Substitutions in a nanobody directed at Nocardia thioredoxin

The target was thioredoxin from Nocardia, possibly a single domain of the protein.

Target sequence: MSGTLKDVTGASFEREIERSERPVLVLFWAAWDGWAEYQAVLGEVVAGYRGKVDGCRINADEHADTAAKCGVRALPTLVLFDRGVWVAQKPGVRTKEQLIAFIDQHL

Starting nanobody sequence: QVQLQESGGGLVQAGGSLRLSCAVSGITVSEYMMYWYRQAPGKQRELVAIINTAGLKSYADSAKGRFTISRDNTKNTVYLQMDNLKPEDTAVYYCNADDAFDDYWGQGTQVTVSS

Backbone model:
Amino acid sequence: MSGTLKDVTGASFEREIERSERPVLVLFWAAWDGWAEYQAVLGEVVAGYRGKVDGCRINADEHADTAAKCGVRALPTLVLFDRGVWVAQKPGVRTKEQLIAFIDQHL
Amino acid sequence: QVQLQESGGGLVQAGGSLRLSCAVSGITVSEYMMYWYRQAPGKQRELVAIINTAGLKSYADSAKGRFTISRDNTKNTVYLQMDNLKPEDTAVYYCNADDAFDDYWGQGTQVTVSS
């Protein structure tokens, strides 16, 4: 079962991430990064965590200030927030198994 | 060419403190995700602390309130200050640098906490 990552912007960041009461897995991406299939894999993984972990994506070209505040330098990059607090991040593309391990390590 | 060299480990009494250092050459620490991990005998390696390129920090539950990760960009060095040490903190501690392309590890430094 696959899911679609919700688009979050600099304007919605506070509401969707900082004020979330659950962990949020955030993908920072850009159209030029060439990893559209990775987003689909991520959506599938997050769907397996329904009710436990939310997923979203932030276009780093359109929201460069937000990416910089989160310490995002390379794209794509995953960042995990828990109840508004930065917990961990992983730059680059990860396998489905690595994504599951990354999430589980921080629950 | 890239080297991560841990130091500062040793034998310490419970309740004591140690400061671990990870001196890095060949890369710039402020451009990498920097981690401390530890591995005790017979256990899997576990994450201890993270500092990202923006200086945001995170800690494992076992380390919160006792350990502090920091970075000195002028010395290209990452530190782990460990206070109120417990026998359960006995492990080899490893420094790790990661970005989208590269994943570098040090050889580790032994920390032994006696009761």
């Amino acid at each position: 079962m696959s899911g679609t990552l919700k688009d979050v912007t600099g304007a919605s960041f506070e509401r969707e991430i900082e004020r979330s009461e659950r962990p949020v897995l955030v993908l920072f991406w850009a159209a030029w990064d060439g990893w559209a299939e990775y987003q689909a894999v991520l959506g599938e993984v997050v769907a397996g965590y329904r009710g436990k972990v939310d997923g979203c994506r932030i276009n780093a070209d359109e929201h460069a200030d937000t990416a910089a505040k989160c310490g995002v330098r390379a794209l794509p990059t995953l960042v995990l927030f828990d109840r508004g607090v930065w917990v961990a991040q992983k730059p680059g593309v990860r396998t489905k198994e690595q994504l599951i391990a990354f999430i589980d390590q921080h629950l | 060419q890239v080297q991560l060299q841990e130091s500062g480990g040793g034998l310490v009494q419970a309740g004591g403190s140690l400061r671990l250092s990870c001196a890095v050459s060949g890369i710039t620490v402020s451009e990498y995700m920097m981690y401390w991990y530890r591995q005790a005998p017979g256990k899997q390696r576990e994450l201890v602390a993270i500092i990202n390129t923006a200086g945001l920090k995170s800690y494992a539950d076992s380390a919160k309130g006792r350990f502090t990760i920091s970075r000195d960009n002028t010395k290209n060095t990452v530190y782990l200050q460990m206070d109120n040490l417990k026998p359960e903190d006995t492990a080899v501690y490893y420094c790790n640098a990661d970005d989208a392309f590269d994943d570098y590890w040090g050889q580790g430094t032994q920390v032994t906490v006696s009761s």

All structures and binding effects were computed rather than measured, and residues are numbered sequentially along each chain.

1. Met33→Leu in the binder's CDR1, with Ala100→Leu and Phe101→Tyr in CDR3, was predicted to be strongly favorable for binding. The starting nanobody could not be placed reliably on the target, whereas this variant could. Leu33 lay against target Gln89 and Pro91, and Leu100 against target Ala74 and Pro91, while Tyr101 made no consistent contact. The leucines plausibly supplied nonpolar cover for the proline ring, although the three substitutions were not separated here. This variant became the baseline.

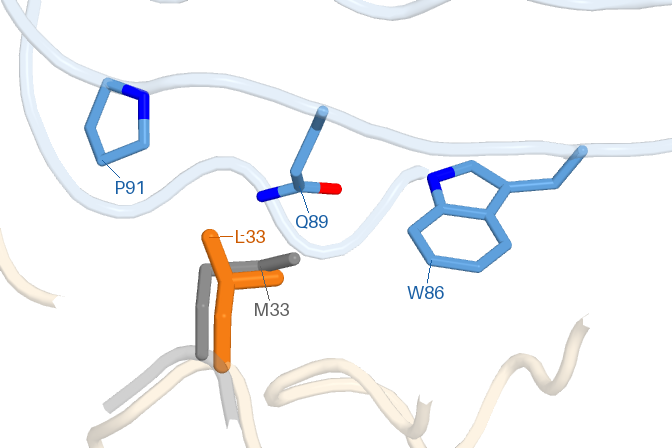
Met33→Leu is shown with target Trp86, Gln89 and Pro91, with the old side chain gray, the new one orange and target residues blue. The close-ups each come from a single predicted structure, whose polar contacts are dashed; the description keeps to bonds found in a majority of the models.

2. With Ile50→Val and Ser58→Arg in CDR2 and Tyr101→His in CDR3, the complex was predicted to be much less stable. In the baseline, Ile50 rested on target Trp86 and Ala88, while Ser58 met target Trp86 and Val87 and hydrogen-bonded to the Val87 backbone. The variant had no dependable binding geometry. Because Tyr101 had lacked a steady partner, the CDR2 changes along this target strand were the likelier cause.

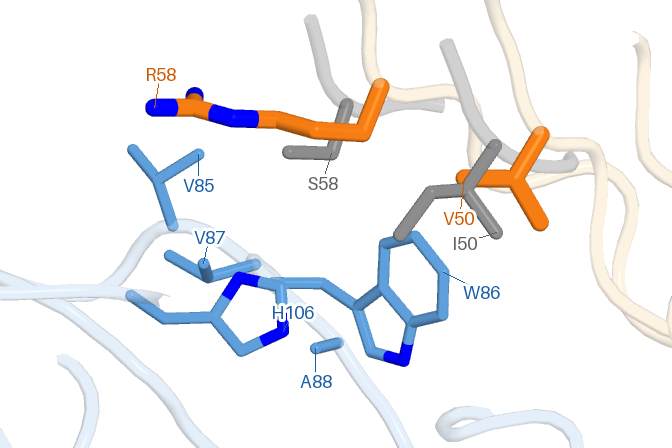
Ser58→Arg and Ile50→Val are shown with target Val85, Trp86, Val87, Ala88 and His106.

3. For Leu33→Val, the predicted binding outlook was negative. Valine still reached target Gln89 but no longer Pro91. Elsewhere, binder Tyr35 gained a hydrogen bond to the target Gln89 backbone, binder Asn52 settled against that same glutamine, and binder Asp98 formed a salt bridge with target Arg94. These gains did not compensate, suggesting that leucine's longer reach to the proline mattered.

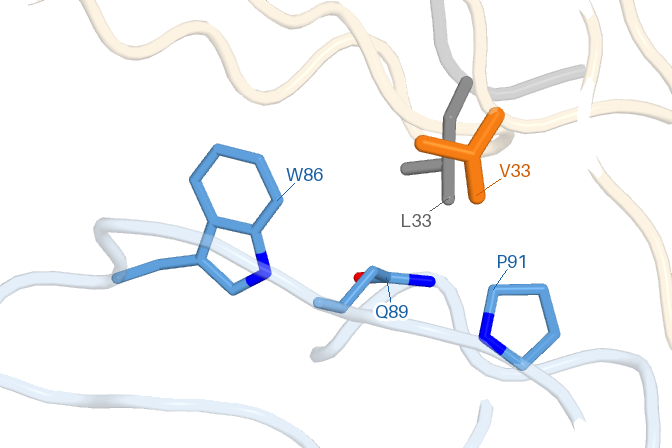
Leu33→Val is shown with target Trp86, Gln89 and Pro91.

4. Tyr35→Ile in CDR1 with Asn52→Gly in CDR2 was computed to be strongly unfavorable. Tyr35 had only grazed target Gln89 and Lys90. Asn52 had been more engaged, lying against target Trp86 and hydrogen-bonding to target Gln89 and the Cys70 backbone. The variant could not be positioned with confidence. Removal of the asparagine amide was a plausible cause, but a contribution from position 35 could not be excluded.

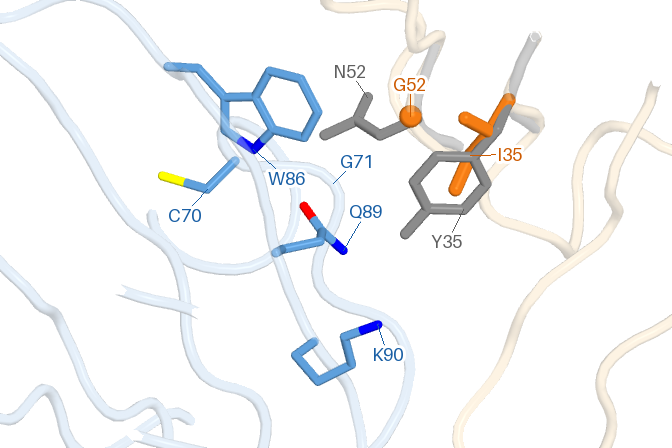
Asn52→Gly and Tyr35→Ile are overlaid on the baseline pose, with target Cys70, Gly71, Trp86, Gln89 and Lys90.

5. Once the binder acquired Ile50→Leu, the complex was expected to be much less stable. Isoleucine had fitted against target Trp86 and Ala88, and with leucine no reliable arrangement emerged. The two side chains share size and nonpolar character, so this surface appeared sensitive to where the side chain branches.

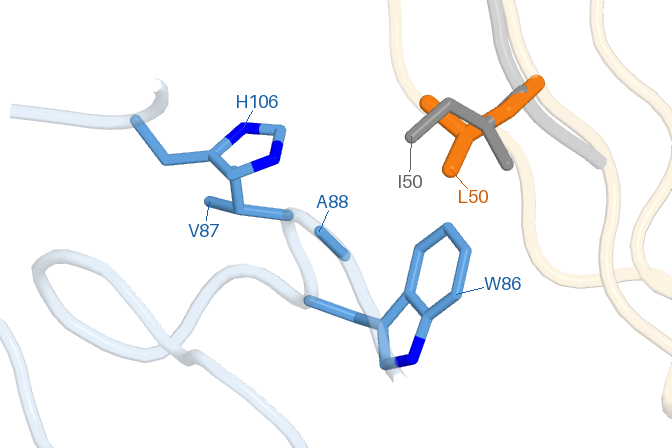
Ile50→Leu is shown with target Trp86, Val87, Ala88 and His106.

6. The modelled binding outlook for Asn52→Leu was strongly negative. Leucine resembles asparagine in shape, but its side chain cannot hydrogen-bond to target Gln89 or the Cys70 backbone, and the binder's placement became uncertain. This single substitution suggested that position 52 needed its polar group as well as its bulk.

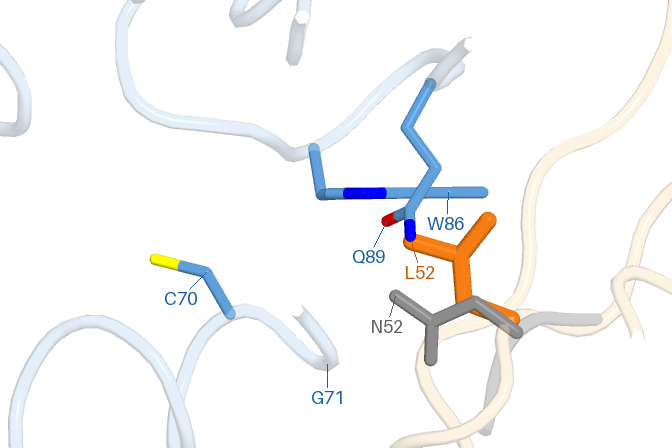
Asn52→Leu is overlaid on the baseline pose, with target Cys70, Gly71, Trp86 and Gln89.

7. Leu33→Pro with Leu100→Phe was predicted to be highly unfavorable. Both leucines had contacted target Pro91, and replacing them left no well-defined complex. Proline may have distorted CDR1 or lacked the necessary reach, and phenylalanine may have been too bulky beside target Ala74. Their effects could not be told apart.

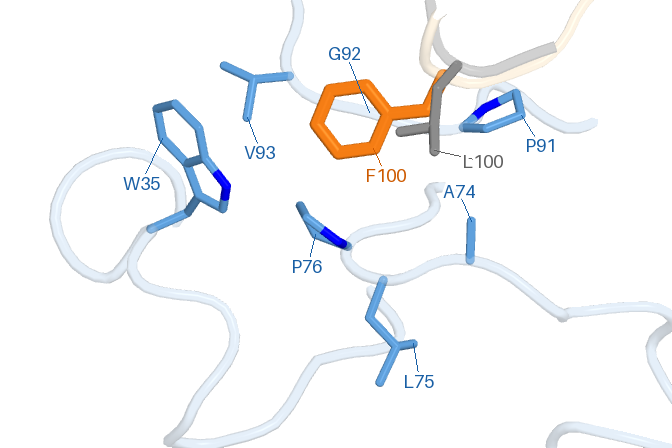
Leu100→Phe is shown with target residues including Trp35, Ala74, Pro76 and Pro91.

8. With Asp99→Phe in CDR3, the complex was predicted to be more stable. Aspartate had made only marginal contact with target Pro91 and Arg94, whereas phenylalanine lay against target Arg73, Ala74 and Pro91. An aromatic ring probably suited this patch because alanine, proline and the hydrocarbon part of arginine all offer nonpolar surface. The substitution was carried into the baseline.

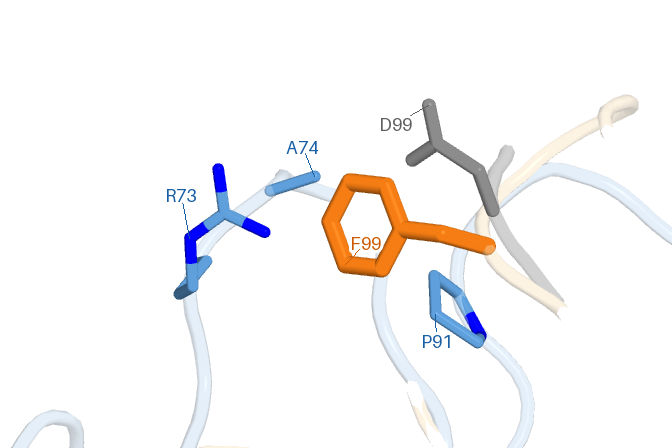
Asp99→Phe is shown with target Arg73, Ala74 and Pro91.

9. For the reversion Leu100→Ala, the computed binding outlook was strongly negative. The backbone hydrogen bond to target Arg94 survived, but the contacts with target Ala74 and Pro91 disappeared, and binder Phe99 also lost its hold on that proline. Leu100 therefore seemed both to cover the patch and to help position its neighbor.

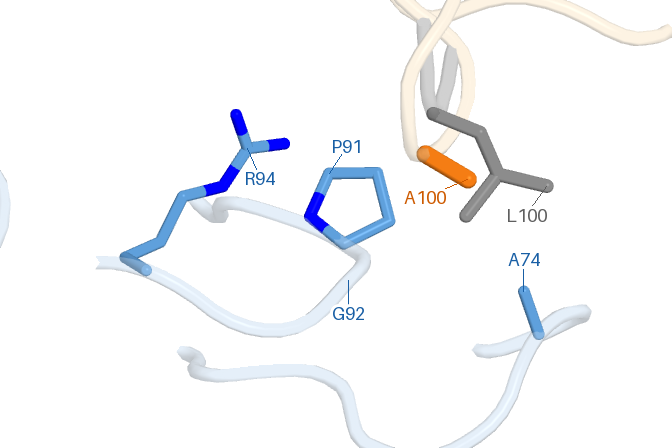
Leu100→Ala is shown with target Ala74, Pro91, Gly92 and Arg94.

10. Ala54→Leu in CDR2 with Phe99→Trp was modelled as strongly unfavorable. Ala54 had skimmed the target from Ala68 to Gly71, and leucine made firmer contact with target Lys69 and Gly71. Tryptophan retained target Arg73 and Pro91 but lost Ala74, and binder Leu56 parted from target Cys70. Either enlarged side chain could have displaced the surrounding interface.

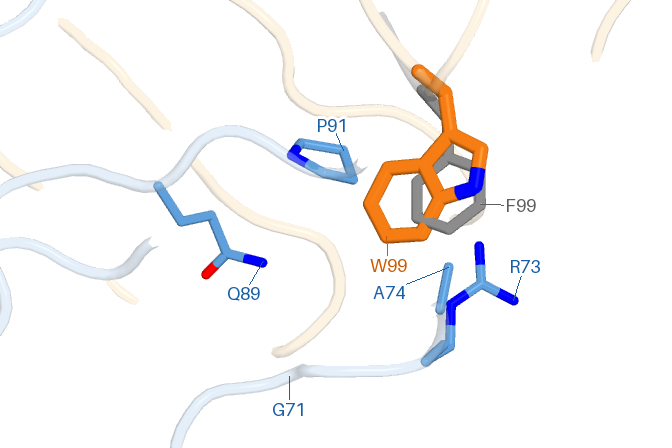
Phe99→Trp is shown with target Gly71, Arg73, Ala74, Gln89 and Pro91.

11. When the binder carried Ser58→Thr, the complex was expected to be far less stable. Threonine preserved serine's contacts with target Trp86 and Val87, including the hydrogen bond to the Val87 backbone, and added another to the Trp86 backbone. The contacts did not explain the result.

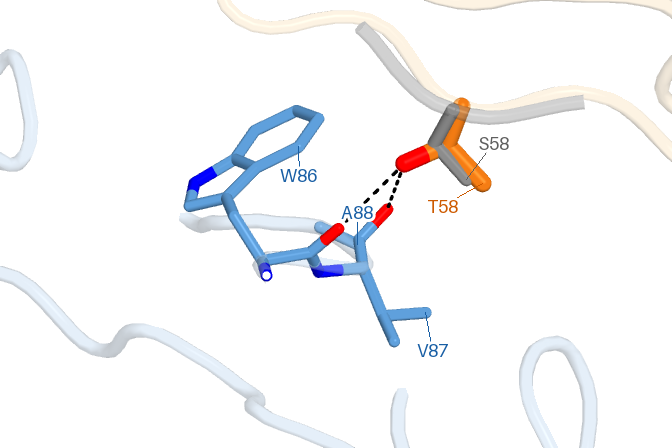
Ser58→Thr is shown with target Trp86, Val87 and Ala88.

12. The predicted binding outlook for Leu56→Tyr in CDR2 was strongly negative. Both side chains lay against target Cys70 and Trp86. The losses appeared in CDR3, where Phe99 left target Pro91 and the Leu100 backbone no longer hydrogen-bonded to target Arg94. Accommodating the larger ring may have shifted the whole binder.

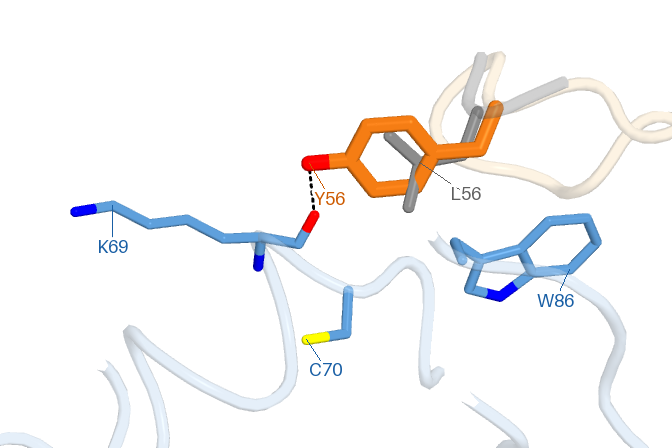
Leu56→Tyr is shown with target Lys69, Cys70 and Trp86.

13. Leu33→Gln with Leu56→Val was computed to be highly unfavorable. Leu33 had covered target Gln89 and Pro91, and Leu56 target Cys70 and Trp86, but the variant gave no trustworthy structure for comparison. A polar amide at position 33, a shorter side chain at 56, or both may have weakened the nonpolar fit.

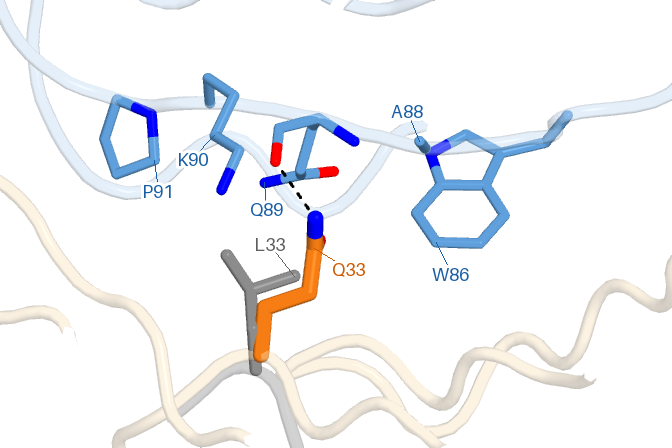
Leu33→Gln is shown with target Trp86, Ala88, Gln89, Lys90 and Pro91.

14. With Glu31→Pro in CDR1, Thr53→Ile in CDR2 and Phe99→Tyr, the complex was predicted to be much less stable. Glu31 had leaned on target Arg73 and hydrogen-bonded to it through the binder backbone, whereas proline hardly reached it. Ile53 contacted target Gly71 and Arg73 but lacked threonine's hydrogen bond to the Gly71 backbone. Tyr99 kept target Ala74 and lost Arg73 and Pro91. Loosening around the arginine was a possible cause, though no single substitution could be blamed.

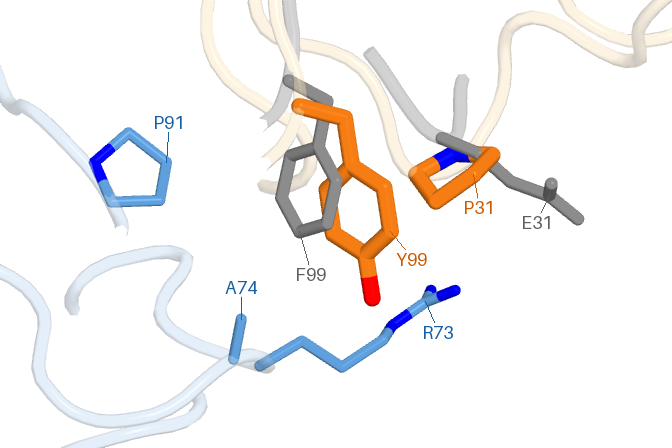
Phe99→Tyr and Glu31→Pro are shown with target Arg73, Ala74 and Pro91.

15. For Asp98→Glu in CDR3, the modelled binding outlook was positive. Both acids formed a salt bridge with target Lys90, so the contacts alone did not account for the gain. Glutamate's extra methylene may have let the charges meet with less strain. Glu98 was retained in the baseline.

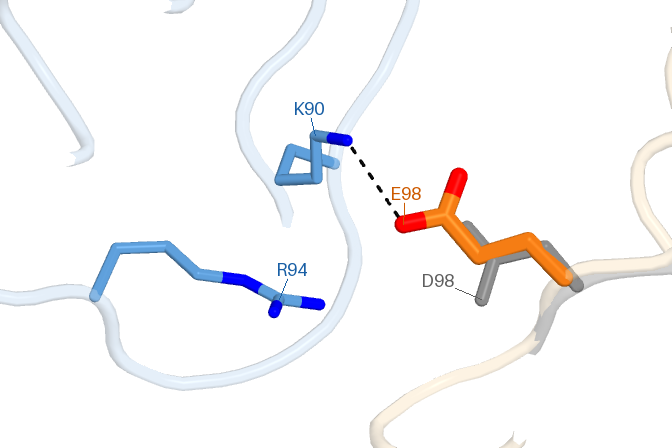
Asp98→Glu is shown with target Lys90 and Arg94.

16. Ser58→Val was predicted to be strongly unfavorable. Serine had hydrogen-bonded to the target Val87 backbone, and with valine the binder found no convincing placement. Loss of the hydroxyl could not be the whole explanation at this position, since threonine kept it and also fared poorly. Together with the arginine-containing variant, these results suggested little room for anything larger than serine.

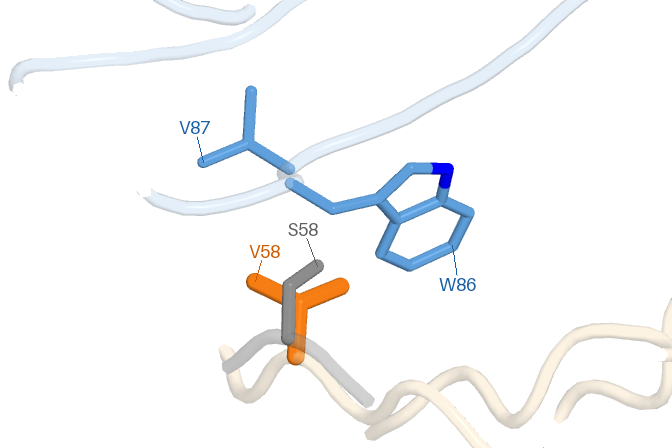
Ser58→Val is shown with target Trp86 and Val87.

17. Once the binder acquired Thr53→Leu and Ala54→Val, the complex was expected to be more stable. Leu53 stayed against target Arg73 while giving up threonine's hydrogen bond to the target Gly71 backbone. Val54 sat against that glycine, which alanine had only brushed. Closer nonpolar contact may have outweighed the lost bond, although neither substitution was tested alone. Both entered the baseline.

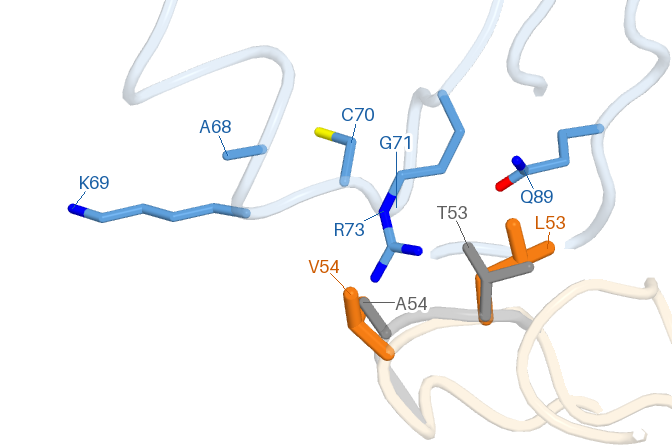
Ala54→Val and Thr53→Leu are shown with target residues including Lys69, Cys70, Gly71 and Arg73.

Variant 17 was the best design overall, with a confidently modelled interface and far better predicted binding than the start. It carried Met33→Leu, Thr53→Leu, Ala54→Val, Asp98→Glu, Asp99→Phe, Ala100→Leu and Phe101→Tyr. In this complex, binder Tyr101 hydrogen-bonded to the target Val93 backbone, and Leu47 of the binder framework rested on target Gln105.

Final nanobody sequence: QVQLQESGGGLVQAGGSLRLSCAVSGITVSEYLMYWYRQAPGKQRELVAIINLVGLKSYADSAKGRFTISRDNTKNTVYLQMDNLKPEDTAVYYCNAEFLYDDYWGQGTQVTVSS

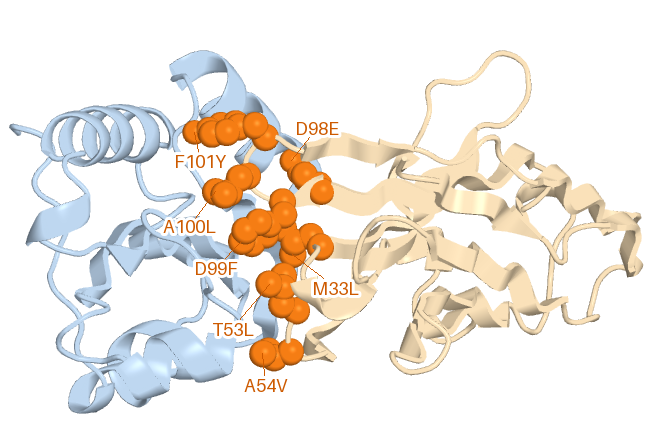
The whole final complex is shown with the target pale blue, the binder pale orange and the side chains that differ from the start as orange spheres.

The predictions favored nonpolar cover around target Pro91 and Ala74, supplied by binder Leu33, Phe99 and Leu100, with glutamate at binder position 98 to pair with target Lys90. Around target Trp86, they favored a closely fitted CDR2: isoleucine at 50, leucine at 56, and the hydrogen-bonding asparagine at 52 and serine at 58. Leucine and valine at binder positions 53 and 54 were favored as a pair beside target Arg73 and Gly71. The predictions argued against shortening the binder's leucines at 33 and 100, altering the branching at 50, removing the amide at 52, or enlarging 56 or 58. Tryptophan and tyrosine at 99 were disfavored less conclusively, having appeared only alongside other substitutions.